# A nanobody against a PIN domain nuclease

A glutamate at the end of a helix marks this site, with the backbone of the nanobody's CDR3 loop hydrogen-bonded to it. It belongs to the target, a PIN domain nuclease from a toxin-antitoxin system. All structures and binding effects here are computed predictions, not experimental findings.

Target sequence: MGATAYLIDSQALLFAMASPRSLSAKARRIISSMDETLYASAATAYELAYKFRKGKLPGLDKVFVGYEHHVRRVAPLTIPITSEHALTAASLDWHHGDPFDRLIAAQALIEGATVITSDAAMQGFEPLSTLW

Starting nanobody: EVQLVESGGGLVQAGGSLRLSCAASGFHIRYAEMGWYRQAPGKQRVVVASINNNGNTKYANSVKGRFTISRDNAKNTVYLQMNSLKPEDTAVYYCAREKGRYIEQEPSWGQGTQVTVSS

Numbering runs sequentially along each chain, without an antibody scheme, making that glutamate E111. CDR3 also reaches target strand residues Y39 and I79, CDR2 meets target E84, and CDR1 covers target T88, L92, L109 and P127. Each variant is built on the template, the best design so far, and every substitution is in the binder.

## CDR2 and the helix carrying target E84

N53→S/N54→L replaces an asparagine hydrogen-bonded to target E84 and a neighbour with no lasting target contact. The variant behaves as an improved binder in the model and becomes the template. S53 keeps the bond and L54 finds no consistent partner, so the local contacts do not explain the gain, and neither substitution can be singled out.

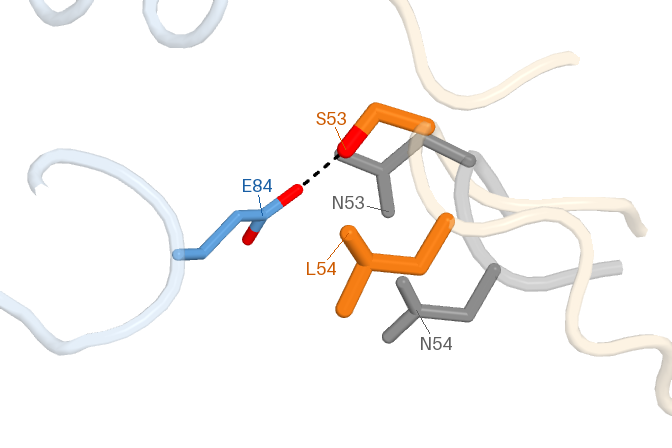
N53→S/N54→L beside target E84, with old side chains gray, new ones orange and target residues blue. Throughout, dashed lines are the polar contacts of just the one model drawn; some don't hold up in repeat predictions, and the text doesn't count them.

S53→R/G100→D changes that serine, bonded to target E84, and a CDR3 glycine grazing target I110 and E111. The predicted effect is strongly unfavorable for binding. No reliable complex emerges. Arginine may be too bulky, or aspartate may repel target E111 or strain the loop.

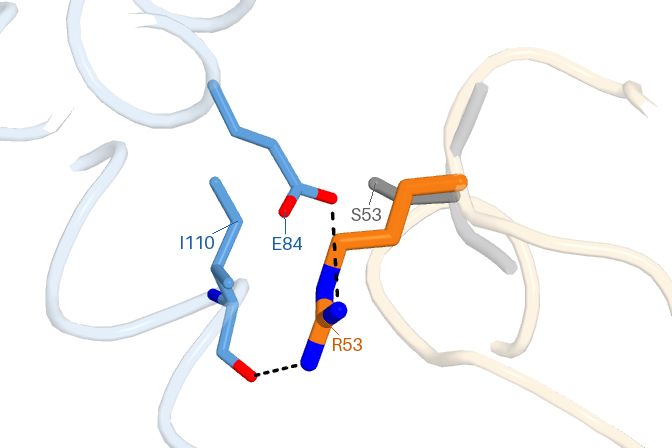
S53→R with target E84 and I110.

## The aromatic contacts of CDR1 and CDR3

Y31→V removes a ring resting on target T88, L92, L109 and P127. Relative to the template, it sharply reduces predicted binding. The nanobody has no dependable placement, probably because valine, though hydrophobic, is too short to span this patch.

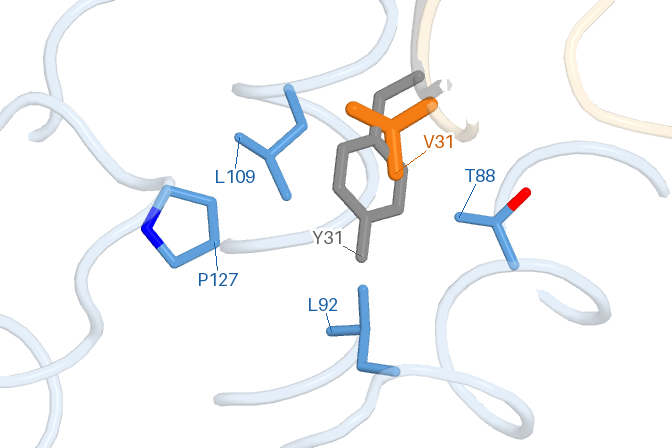
Y31→V with target T88, L92, L109 and P127.

H28→L replaces a histidine that hydrogen-bonds to target E126 and leans on target P127. Set against the template, the variant's computed binding is inferior. Its pose is uncertain, leaving the cause open, though a branched hydrocarbon may sit poorly beside the acid.

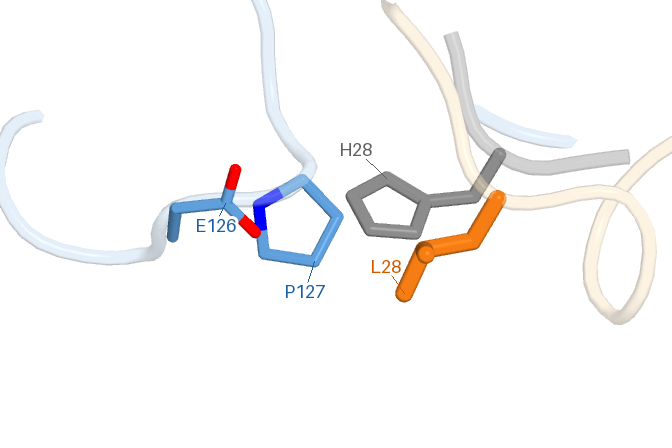
H28→L with target E126 and P127.

Y102→D/I103→V alters the middle of CDR3, where tyrosine lies against target I79, P80, T82, H85 and E111, and isoleucine against target A5, Y39, I79, E111 and A113. The variant is predicted to rank far below the template, and no convincing pose survives. Trading a ring for a carboxylate beside target E111 is a plausible cause, though this pair does not isolate it.

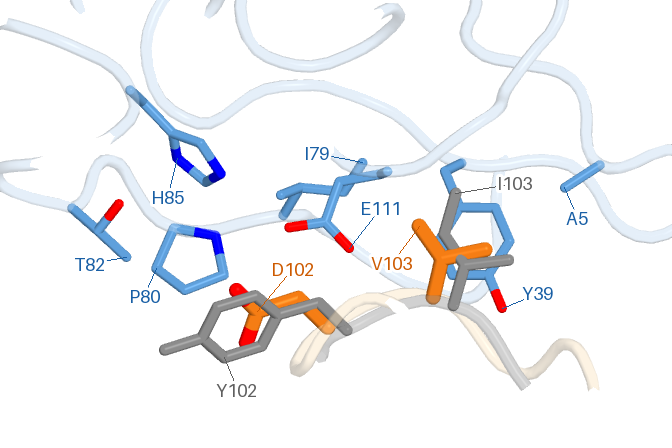
Y102→D/I103→V with target A5, Y39, I79, P80, T82, H85 and E111.

Y31→F takes only the hydroxyl from the ring covering target T88, L92, L109 and P127. The nanobody is expected to bind about as strongly as before, and the template keeps tyrosine. Phenylalanine covers the same residues, while binder R30 gains a hydrogen bond to target S91. Given the valine result, the ring appears to be what matters.

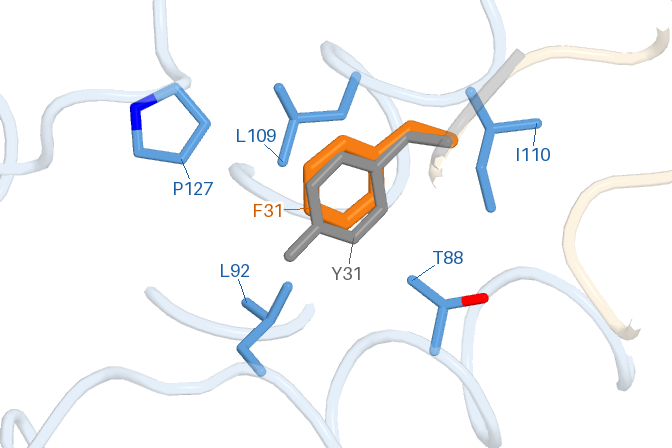
Y31→F with target T88, L92, L109, I110 and P127.

H28→F/Y102→K replaces the histidine at target E126 and P127, and the tyrosine spanning target I79, P80, T82, H85 and E111. In the model it behaves as a severely compromised binder, with no trustworthy pose. Lysine could complement the glutamate's charge but lacks a flat face; the phenylalanine may also contribute to the loss.

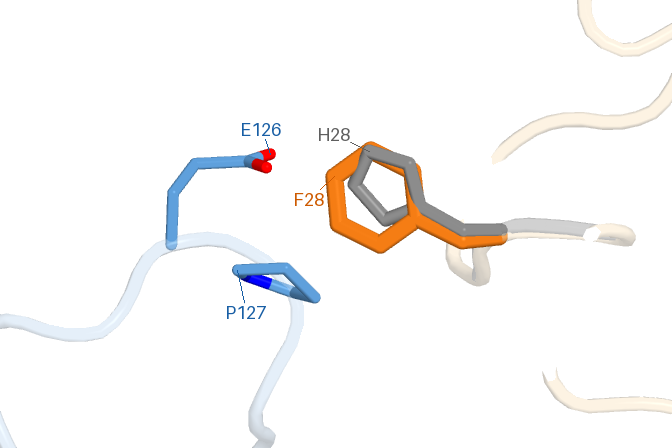
H28→F laid onto the earlier design's pose, with target E126 and P127.

## Around target L109 to G112

Q105→R lengthens a CDR3 residue that only brushes target A3, T4, A5 and G112. The predicted effect is favorable for binding, and this becomes the template. R105 lies against target G112 and hydrogen-bonds to the E111 backbone, while binder S53 and I103 gain backbone bonds to target E84 and E111, respectively. Arginine probably suits the exposed carbonyls at this helix end.

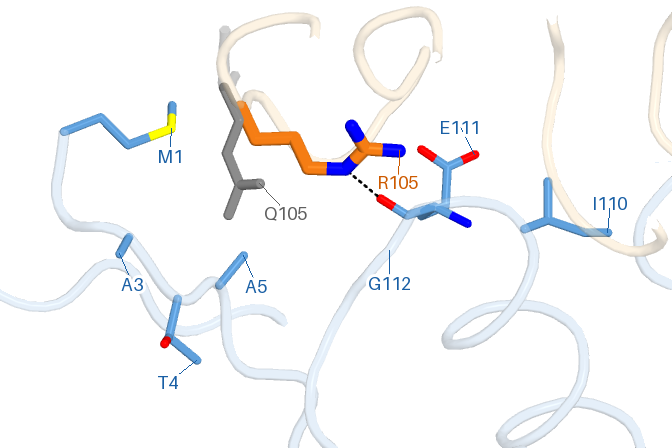
Q105→R with target M1, A3, T4, A5, I110, E111 and G112.

Y31→V, now on the template carrying R105, again takes the ring off target T88, L92, L109 and P127. It greatly reduces modelled binding. The nanobody cannot be placed reliably, suggesting that the added CDR3 contacts do not compensate for the CDR1 ring.

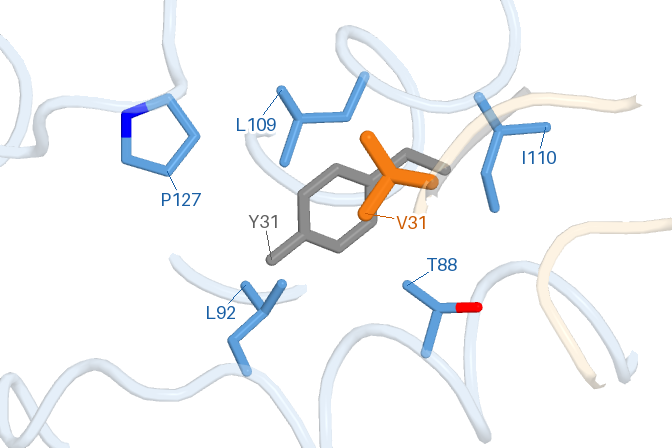
Y31→V with target T88, L92, L109, I110 and P127.

N52→Y/R101→L changes an asparagine skimming target E84 and an arginine whose backbone bonds to target E111. Against the template, predicted binding is far inferior, and the complex is poorly defined. Tyrosine may crowd CDR2, or leucine may remove a useful positive charge near these glutamates; the effects cannot be separated.

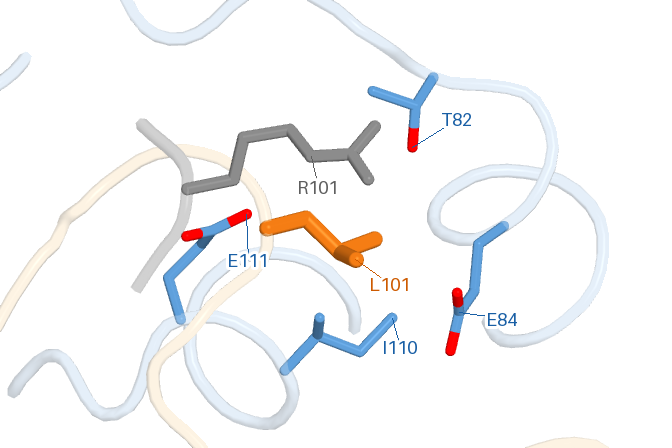
R101→L with target T82, E84, I110 and E111.

## CDR3 against the target strands

Y102→L puts an aliphatic side chain where the ring meets target I79, P80, T82, H85 and E111. The variant is predicted to rank below the template. Leucine retains target I79, P80 and E111 but loses T82 and H85, and the backbone bond from binder E104 to target Y39 disappears. Hydrophobicity without the ring's reach seems insufficient.

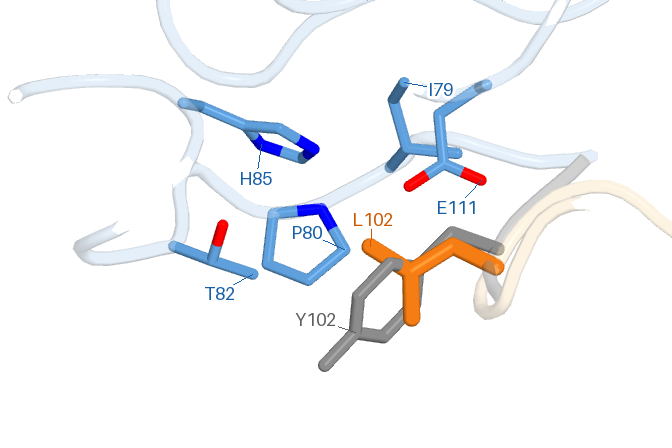
Y102→L with target I79, P80, T82, H85 and E111.

I103→V trims a methyl group from the side chain touching target Y39, I79 and E111. The nanobody is expected to bind more strongly, and valine enters the template. It keeps those neighbours and the backbone bond to target E111, so the contacts do not explain the gain. The result does point toward aspartate as the problem in Y102→D/I103→V.

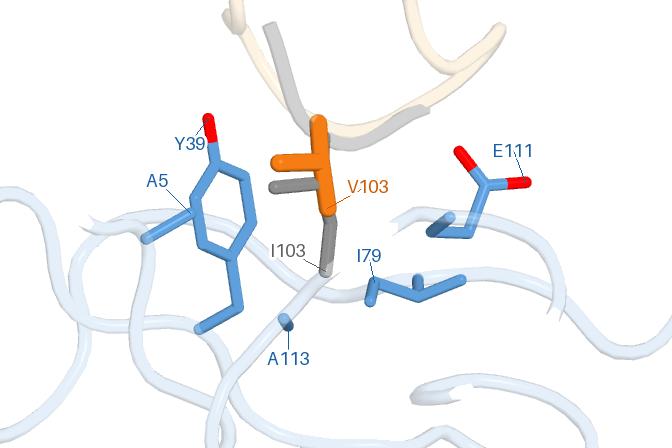
I103→V with target A5, Y39, I79, E111 and A113.

## The CDR1 edge and the middle of CDR3

H28→T shortens the residue bonded to target E126 and resting on P127. In the model it behaves as a binder equivalent to the template, which stays unchanged. Threonine loses the bond and only grazes target P127, while binder Y31 bonds to the target D93 backbone and binder S53 meets target I110. The histidine's bond appears dispensable, perhaps offset by these contacts.

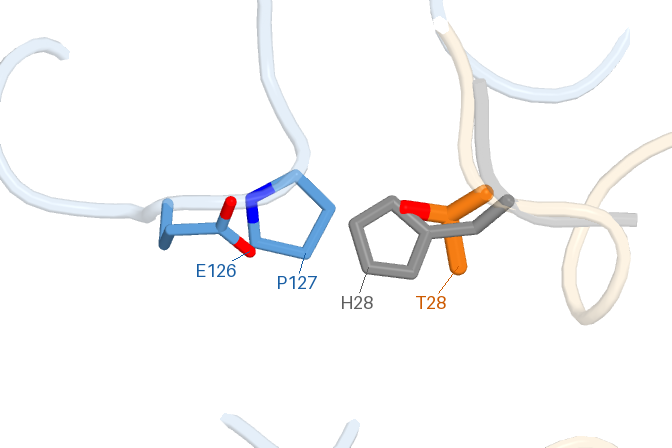
H28→T with target E126 and P127.

N52→H/Y102→V replaces the asparagine lightly touching target E84 and the ring over target I79, P80, T82, H85 and E111. The computed effect is strongly unfavorable for binding. H52 contacts target E84 and binder R101 forms a salt bridge with it, but valine misses target T82 and H85. Binder S53 and E104 lose backbone bonds, and L54 leaves target L87. The resemblance to Y102→L suggests the missing ring matters, though histidine may share responsibility.

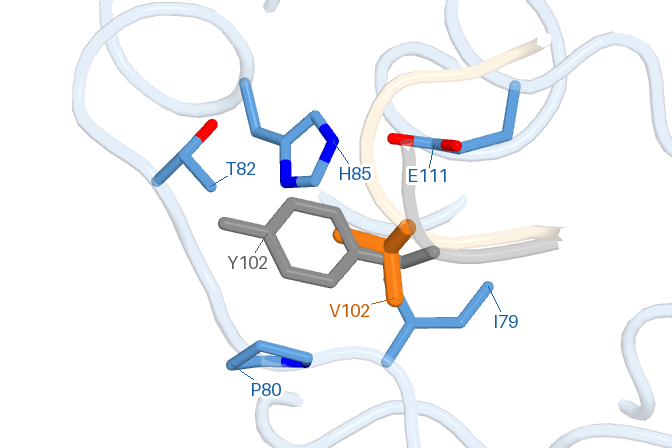
Y102→V with target I79, P80, T82, H85 and E111.

V103→M extends the side chain lying against target Y39, I79 and E111. Relative to the template, it reduces predicted binding. Methionine keeps these contacts and adds target A5, L7 and A113, so touching more residues is not enough. A long, flexible chain may cost more to order than compact valine.

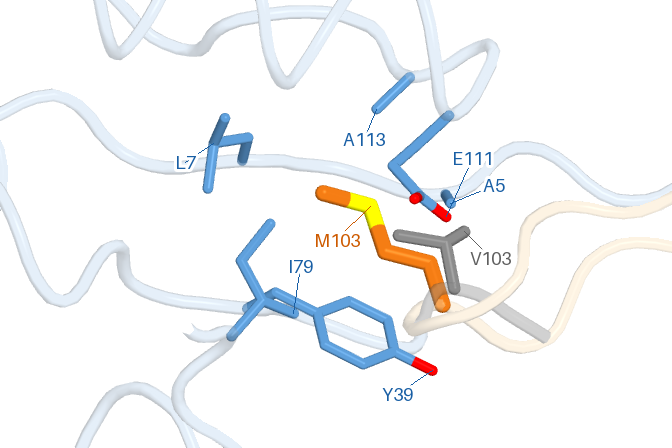
V103→M with target A5, L7, Y39, I79, E111 and A113.

H28→T/E104→R changes the histidine at target E126 and P127, and reverses the charge of a residue whose backbone bonds to target Y39. Compared with the template, computed binding is superior, and both substitutions are kept. T28 rests on target P127, R104 preserves the backbone bond, the contacts gained with H28→T return, and binder L54 reaches target T88. Since threonine alone is neutral, arginine probably makes the difference, perhaps through charge attraction, although no salt bridge appears.

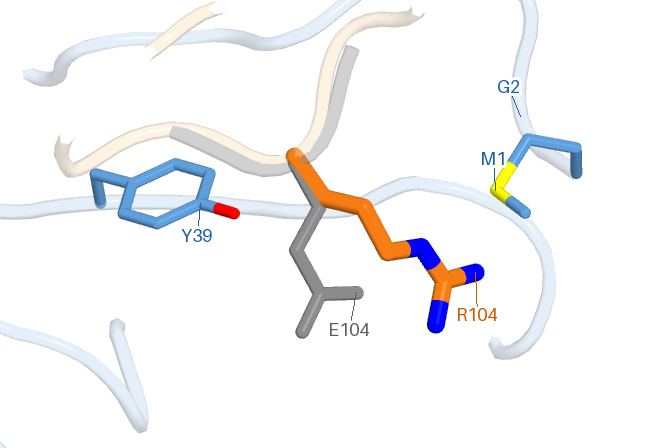
E104→R with target M1, G2 and Y39.

## Between target E84 and E111

R101→Y replaces the arginine whose backbone bonds to target E111. The variant is predicted to rank far below the template. That bond persists, but binder R97 loses its hydrogen bond to the target L109 backbone. As with leucine here, a positive charge is lost near the target's glutamates, which may be part of the cost.

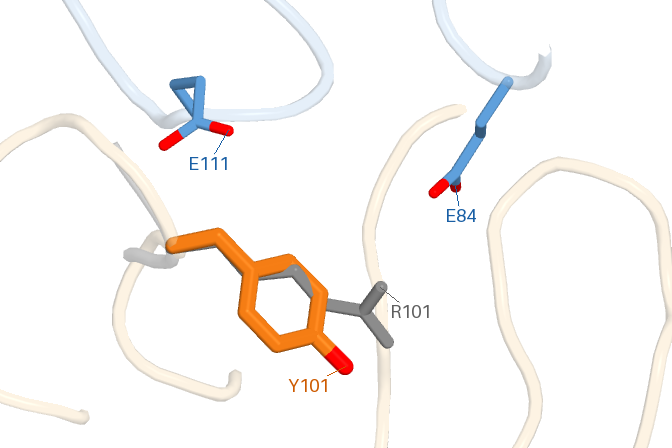
R101→Y with target E84 and E111.

S53→E changes a serine that now hydrogen-bonds to target E84 and T88 and touches I110. The nanobody is expected to bind about as strongly as before, so serine stays. Glutamate keeps only target I110, while binder N52 and L54 lose contact with target E84 and T88, respectively. The contacts do not explain this tolerance, but the serine's bonds seem inessential.

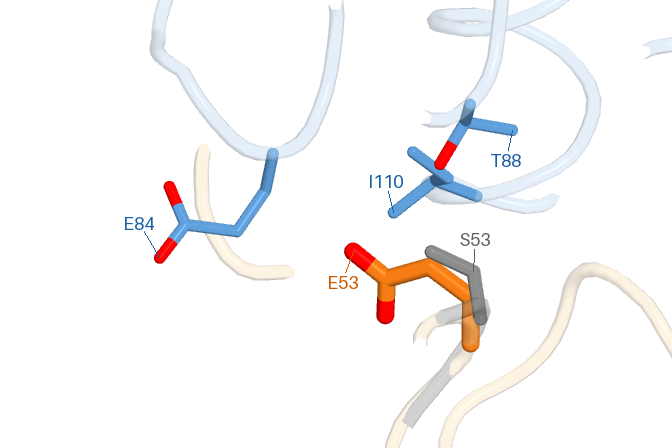
S53→E with target E84, T88 and I110.

## The whole interface

The best design carries H28→T/N53→S/N54→L/I103→V/E104→R/Q105→R. It is predicted to bind far better than the starting nanobody, with a confidently modelled interface.

Final nanobody: EVQLVESGGGLVQAGGSLRLSCAASGFTIRYAEMGWYRQAPGKQRVVVASINSLGNTKYANSVKGRFTISRDNAKNTVYLQMNSLKPEDTAVYYCAREKGRYVRREPSWGQGTQVTVSS

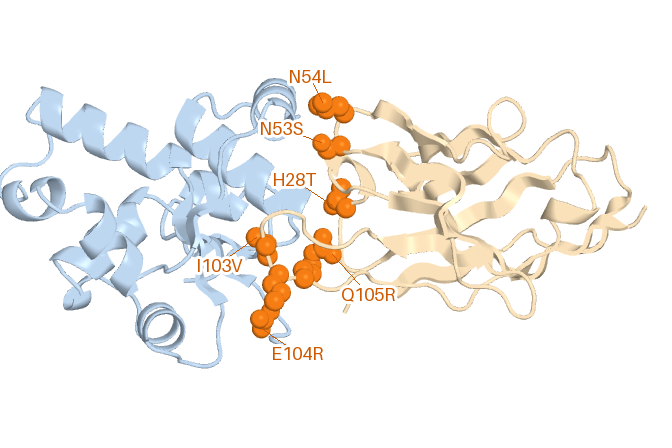
The final complex, with the target pale blue, the binder pale orange and side chains that differ from the start as orange spheres.

The predictions favor a binder anchored by aromatic rings: tyrosine or phenylalanine at 31 over target L92 and L109, and tyrosine at 102 reaching target T82 and H85. Around the latter, CDR3 bonds through its backbone to target E111 and Y39, and fares best with compact valine at 103 and arginine at 101, 105 and probably 104.

The binder's edges allow more choice, with histidine or threonine at 28 and serine or glutamate at 53 alongside L54. The predictions argue against replacing either ring with an aliphatic side chain, and against leucine at 28, tyrosine at 101 or methionine at 103. Charged residues at 102, rings at 52, phenylalanine at 28, arginine at 53, aspartate at 100 and leucine at 101 also look risky, though they are seen only in paired substitutions.